Mutating an antibody against an integron-associated effector binding protein

The target is an integron-associated effector binding protein domain-containing protein from Bacteria candidate phyla: MKNIISGLFVRTTNENNKASEDLGNLWGEFIQKDLKSEFGENIVSPLVYVVYTNYENDFKKGDYDVYLGFKVKEKTSDFPSIFVEEEKFQIFEFDYNSVEDIAEAWKKIWAMTDLPRKYSFDLEEYDFENKKFKIYISLK

The starting antibody Fv, numbered sequentially along each chain: VH: EVKLLESGGGLVQPGGSQKLSCAASGFTFSDYVMSWVRQAPGKGLEWIGEIYPDGILKNYTPSLKDKFIISRDNAKNTLYLQMSKVRSEDTALYYCARLSFGENSYWGQGTTLTVSS VL: DIVMTQAAFSNPVTLGTSASISCRSSKSLADLGPYAGLYWYLQKPGQSPQLLIYQISNRASGVPDRFSSSGSGTDFTLRISRVEAEDVGVYYCAQRTPISVTFGGGTKLEIK

Backbone model:
Amino acid sequence: MKNIISGLFVRTTNENNKASEDLGNLWGEFIQKDLKSEFGENIVSPLVYVVYTNYENDFKKGDYDVYLGFKVKEKTSDFPSIFVEEEKFQIFEFDYNSVEDIAEAWKKIWAMTDLPRKYSFDLEEYDFENKKFKIYISLK
Amino acid sequence: EVKLLESGGGLVQPGGSQKLSCAASGFTFSDYVMSWVRQAPGKGLEWIGEIYPDGILKNYTPSLKDKFIISRDNAKNTLYLQMSKVRSEDTALYYCARLSFGENSYWGQGTTLTVSS
Amino acid sequence: DIVMTQAAFSNPVTLGTSASISCRSSKSLADLGPYAGLYWYLQKPGQSPQLLIYQISNRASGVPDRFSSSGSGTDFTLRISRVEAEDVGVYYCAQRTPISVTFGGGTKLEIK
Repeated sequence: MKNIISGLFVRTTNENNKASEDLGNLWGEFIQKDLKSEFGENIVSPLVYVVYTNYENDFKKGDYDVYLGFKVKEKTSDFPSIFVEEEKFQIFEFDYNSVEDIAEAWKKIWAMTDLPRKYSFDLEEYDFENKKFKIYISLK
Repeated sequence: EVKLLESGGGLVQPGGSQKLSCAASGFTFSDYVMSWVRQAPGKGLEWIGEIYPDGILKNYTPSLKDKFIISRDNAKNTLYLQMSKVRSEDTALYYCARLSFGENSYWGQGTTLTVSS
Repeated sequence: DIVMTQAAFSNPVTLGTSASISCRSSKSLADLGPYAGLYWYLQKPGQSPQLLIYQISNRASGVPDRFSSSGSGTDFTLRISRVEAEDVGVYYCAQRTPISVTFGGGTKLEIK
């Protein structure tokens, strides 16, 4: 299956807590733009994806790219898109009740100092209907 | 140092109009969502609304959206609140704020609007 | 519409003891869509509000560790251990989404 994610884009950093602001703004834009209608039948599934990629360094320092959107059949010229390459992923599954669950999930992952992170692509996959999300961590 | 300075308050007659300003400095104003919050005398905080960096996307407390218009001039680092048909219940201290999703939150000192009959 | 409910006054506390301030939302954070969170603000007498807690349980920069917050769903609690005279003020909870902010009515901390 193709792994093209299309939607909105920001380049941000975890330094000085900038990512919290930029991601909140990105989600606000996502809610207001109604991308589901824009993409129509090009959407592969109702799940919402966040893709982290193009890291300058790691989770502590440097800039990285963020895509927020839907998995689509084909790239469109009107919206940022990223092709997520086939990777070896460690998958973590969580219940979603609030943004704190997302932050706590990442804290747990960041505390796994033995996790051989590749920093190629990392994804969040949201199933809001079932109040669950998954985090995909690319491995060396 | 982040600074937010509101101005344009004062005395206004019922039914009148008023425009408040907030001068921002110490950060890249054009990167942030900005908010207006008010506090009537002896009352709690009431979020009025917000405006996104593009100056187009705006959200309001539903009961206030037809009464207030938020705008911004990114070239001047200035946030605005246009009020119309003001009433006595609009008497309040009006705060300019950058309400972060993270650990930072910045508020001005506020400007007082008094609507007298 | 979201309603955030707080009692107008805390139970009066003696300096050096603990205080708790409750906040209840009319809608669960899980039902407010993506990136919904809960925040606590303090307004000291004569001052602008200041952020204490962001995203349910995280202390803002410079906030002493005697402030803590917990909760989930609709029910949240701010705890202040070892209350000091400078903690006097009104505490507001706020529920924030990327497109809205709703403040509670505020709880005034009272010291015996």

All structures and binding changes here were predicted computationally, not observed.

The first mutant was VH V33L/VL L29S. VH Val33 had grazed the target's Asn25, and VL Leu29 had rested against the target's Ser98. The result was a large predicted gain, making this the running best. VH Leu33 reached far enough to pack on Asn25, while VL Ser29 kept the Ser98 contact and hydrogen-bonded to the target's Asn97 backbone. A small hydroxyl plausibly suits that polar loop, though either mutation could have driven the gain.

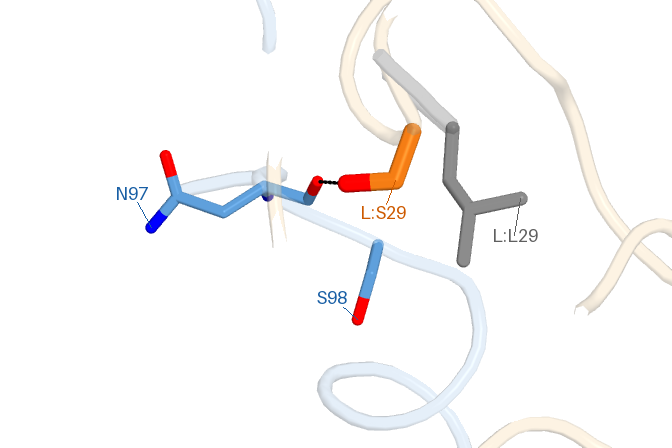
VL L29S beside target Asn97 and Ser98, with the old side chain gray, the new one orange and target residues blue. Only one of the repeated predictions is pictured each time, with dashes for its possible hydrogen bonds; the description keeps to bonds found in a majority of the models.

VH Y52L/VL P34K replaced a tyrosine lying against the target's Asn25 and Gly28, and a proline nestled among its Trp27, Ile102, Tyr126 and Phe128. The modelled interaction got much weaker, with no reliable binding arrangement. Burying a charge among those hydrophobic groups is probably costly, but losing the tyrosine may also have mattered.

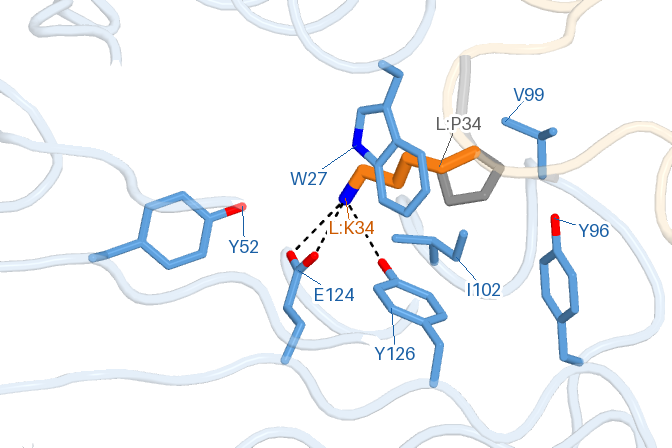
VL P34K with target residues including Trp27, Ile102 and Tyr126.

VH Y52V changed that same tyrosine alone. It was predicted to be deleterious. Valine made no lasting contact, suggesting that a short aliphatic side chain cannot reach the target helix as the ring did.

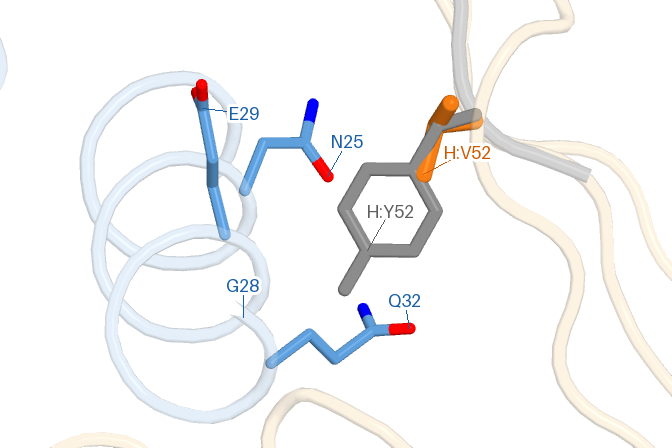
VH Y52V with target Asn25, Gly28, Glu29 and Gln32.

Next came VH L57F/VL G33R. The leucine had packed on the target's Glu29 and Gln32, and the glycine's backbone had hydrogen-bonded to its Tyr96. A large loss was predicted, and the antibody could not be placed with confidence. Both mutations added bulk, so crowding at either site is plausible.

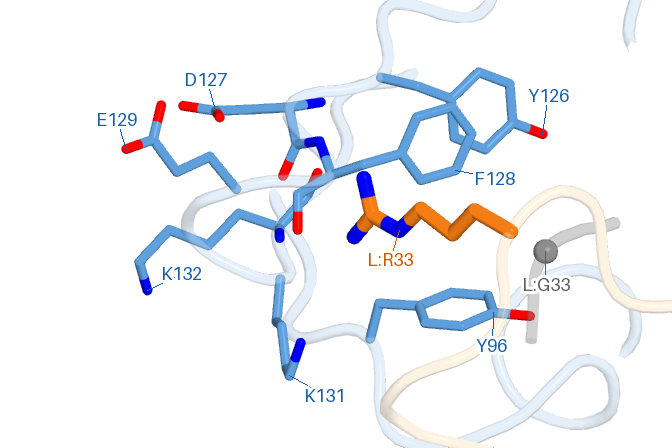
VL G33R laid onto the earlier design's pose, near target Tyr96, Phe128 and Lys131.

In VL L32Q/S57K, the original leucine had a backbone hydrogen bond to the target's Tyr96, and the serine a hydrogen bond to its Glu100. The pair was expected to hurt. VL Lys57 formed a salt bridge with Glu100, but VL Gln32 lost steady contact, and bonds to the target's Glu21 and Asn97 disappeared. The new charge pairing apparently could not offset those losses.

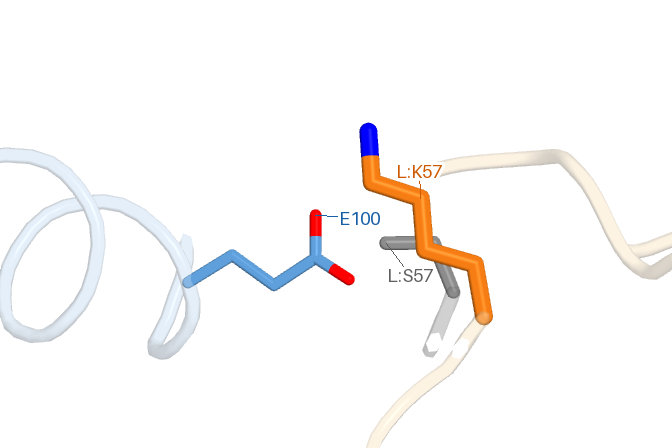
VL S57K beside target Glu100.

VL P34W returned to the proline among the target's Trp27, Ile102, Tyr126 and Phe128. The modelled interaction became far weaker, leaving no dependable pose. As with lysine, the replacement may have been too large for the pocket, or the loop may need proline's rigidity.

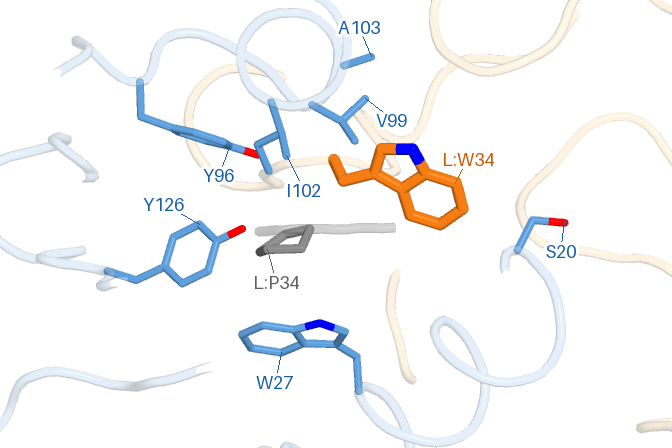
VL P34W laid onto the earlier design's pose, among target residues including Trp27, Ile102 and Tyr126.

VH F101Y/VL Y35V altered two aromatics. The phenylalanine had touched the target's Gly24 and bonded through its backbone to Glu21, while the tyrosine had covered the target's Ser20, Leu23, Gly24 and Trp27. The predicted loss was large, and the complex had no trustworthy geometry. Valine probably left much of that helix surface uncovered, although the mutations were not separated here.

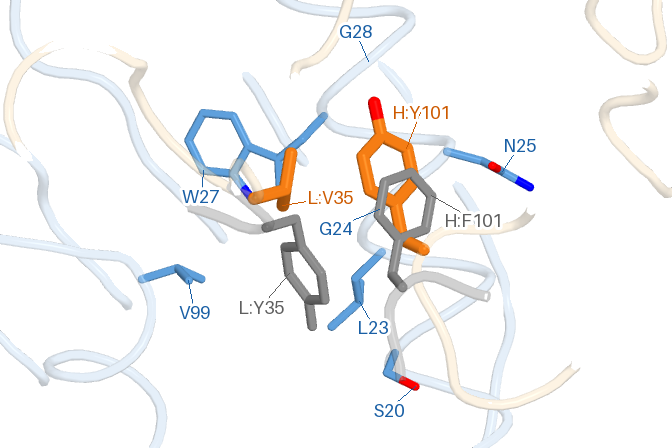
VL Y35V and VH F101Y with target residues including Leu23, Gly24 and Trp27.

VL A36S changed an alanine that only brushed the target's Val99. It was predicted to be beneficial and joined the running best. Serine touched Val99 just as lightly, so the contacts do not explain the gain.

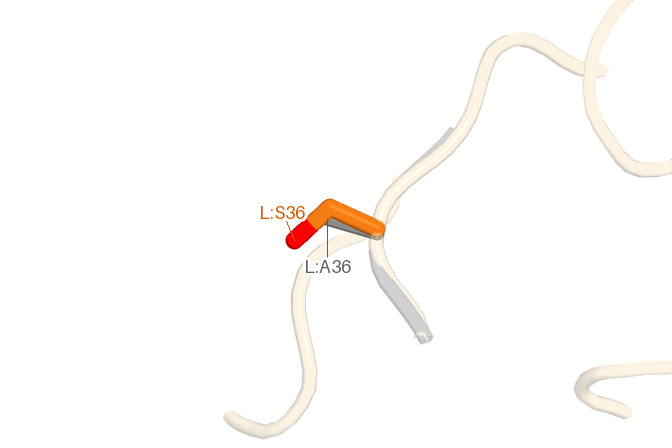
VL A36S, with no target residue near enough to be drawn.

VL A30H/S57R followed. The alanine had packed on the target's Asn97 and Lys131, sharing a backbone-to-backbone hydrogen bond with Asn97, and the serine had bonded to the target's Glu100. The pair was predicted to be neutral and was not kept. VL Arg57 made a salt bridge with Glu100, and VL His30 still bonded to Asn97 but left Lys131. VL Ser29 also lost its Asn97 bond, so gains and losses may have cancelled.

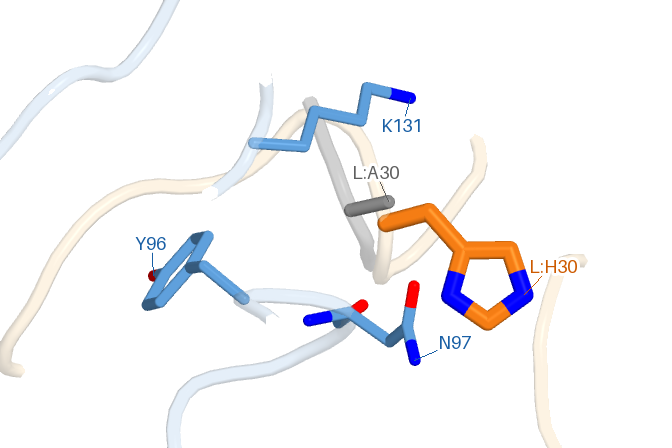
VL A30H with target Tyr96, Asn97 and Lys131.

VH I56S/VL G33A replaced an isoleucine with no steady target contact and the glycine bonded to the target's Tyr96. The modelled interaction got stronger, and both mutations were carried forward. VH Ser56 made no lasting contact either, and VL Ala33 only skimmed the target's Ile31 and Tyr96. However, VH Tyr52 traded a bond to the target's Gln32 for bonds to the backbone of its Asn25 and Glu29, VH Asn59 took over Gln32, and VH Asp54 no longer sat near the like-charged Glu29. The benefit may therefore have been indirect.

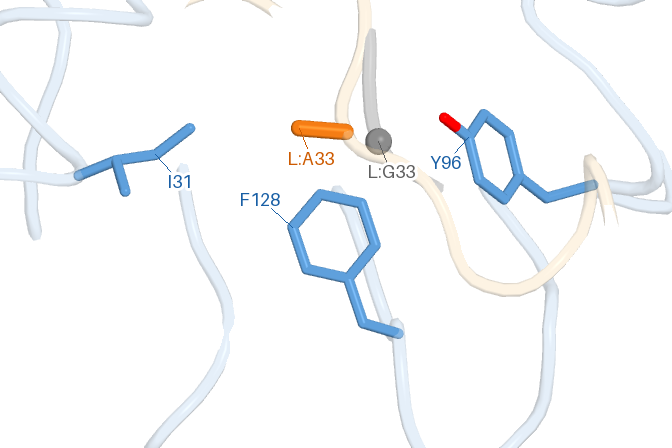
VL G33A with target Ile31, Tyr96 and Phe128.

VH L33F/VL A30T changed a leucine by now only grazing the target's Asn25, and the alanine paired with its Asn97 backbone. This was expected to hurt badly. VH Phe33 packed on Asn25 and VL Thr30 hydrogen-bonded to the target's Lys131, but the backbone pairing was gone. Threonine's branching may have distorted the loop, or the phenyl ring may have been too bulky.

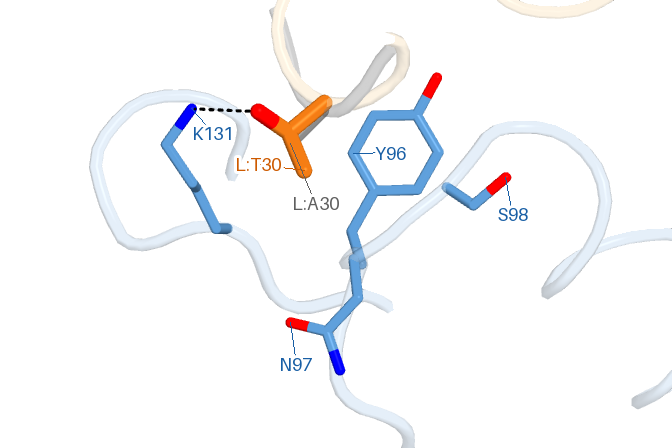
VL A30T with target Tyr96, Asn97, Ser98 and Lys131.

VH F101Y/VL S29L revisited the phenylalanine on the target's Glu21 and Gly24, and reverted the serine bonded to its Asn97. Predicted binding was about unchanged, so the running best stayed. VH Tyr101 added a hydrogen bond to the Gly24 backbone, while VL residues 29 and 30 lost theirs to Asn97. Tyrosine thus seemed tolerable, pointing to VL Y35V as the likelier cause of the earlier collapse.

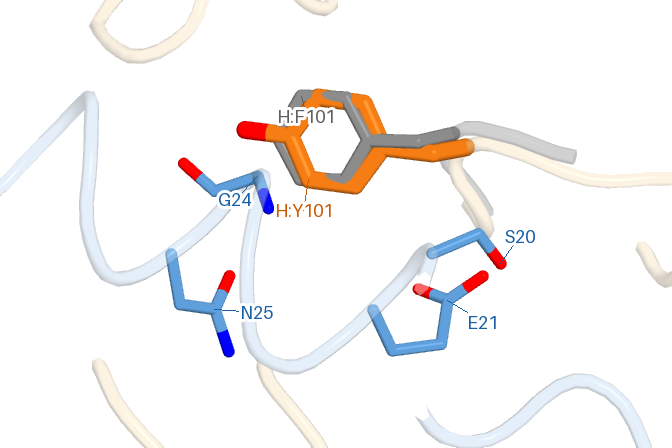
VH F101Y with target Ser20, Glu21, Gly24 and Asn25.

VL S36Y replaced the serine that lightly touched the target's Val99. The outcome was a predicted loss. The tyrosine packed on the target's Trp27 and Gly28 and bonded to the backbone of its Gly24 and Gly28, but VH Tyr52 and VL Ser29 lost their bonds to the target backbone. The large ring probably made its contacts by shifting the surrounding fit.

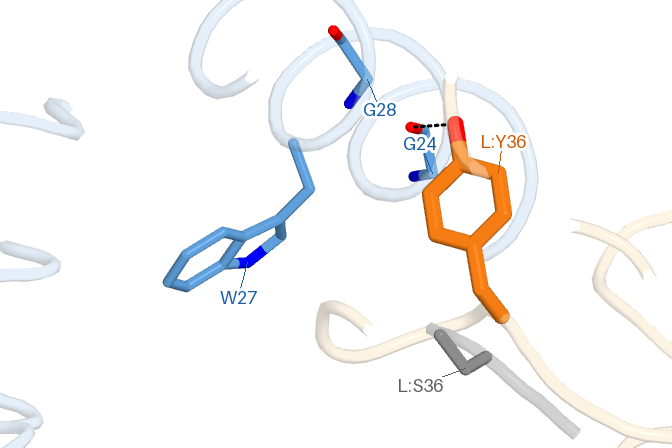
VL S36Y with target Gly24, Trp27 and Gly28.

VH F101L/VL L32V changed the phenylalanine on the target's Glu21 and Gly24, and the leucine bonded to its Tyr96. The modelled interaction weakened. Both backbone hydrogen bonds survived, but VH Leu101 no longer covered Gly24. A flat ring likely suits the surface that glycine leaves open, though both substitutions for VL Leu32 also appeared in mutants predicted to be worse.

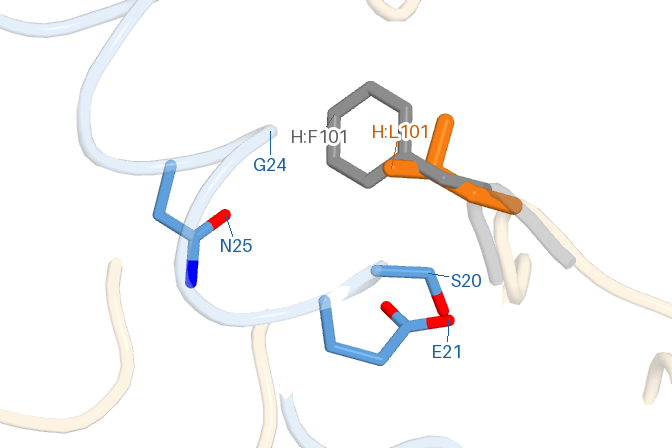
VH F101L with target Ser20, Glu21, Gly24 and Asn25.

The best design overall carried VH V33L/I56S and VL L29S/G33A/A36S, a large predicted gain over the start, with a confidently modelled interface: VH: EVKLLESGGGLVQPGGSQKLSCAASGFTFSDYLMSWVRQAPGKGLEWIGEIYPDGSLKNYTPSLKDKFIISRDNAKNTLYLQMSKVRSEDTALYYCARLSFGENSYWGQGTTLTVSS VL: DIVMTQAAFSNPVTLGTSASISCRSSKSSADLAPYSGLYWYLQKPGQSPQLLIYQISNRASGVPDRFSSSGSGTDFTLRISRVEAEDVGVYYCAQRTPISVTFGGGTKLEIK

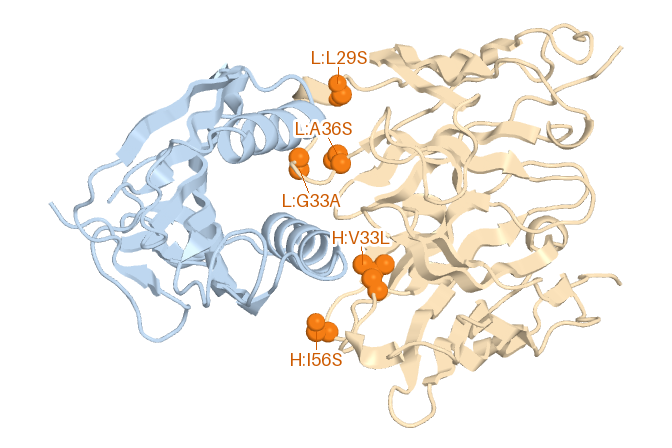
The final complex, with the target pale blue, the binder pale orange and side chains that differ from the start as orange spheres.

The predictions favored compact, rigid VL Pro34 among the target's Trp27, Tyr96, Ile102, Tyr126 and Phe128, and aromatics along the target helix: VL Tyr35 over Leu23 and Trp27, phenylalanine or tyrosine at VH 101 over Gly24, and VH Tyr52 at Asn25. VL Pro98 and Ile99 added hydrophobic cover on the target's Ile31.

Around that core, the favored design used VL Ser29, Ala30 and Leu32 to hydrogen-bond with the target's Tyr96 and Asn97. VL Asp31 paired with the target's Lys131, VH Ser100 with its Glu21, and VL Ser57 with its Glu100, where mutants adding a salt bridge brought no net predicted gain. The predictions argued against bulk at VL 34 and 36, probably also at VL 33, and against shrinking the aromatics. Small side chains that left the existing fit intact tended to fare better than large ones that added contacts.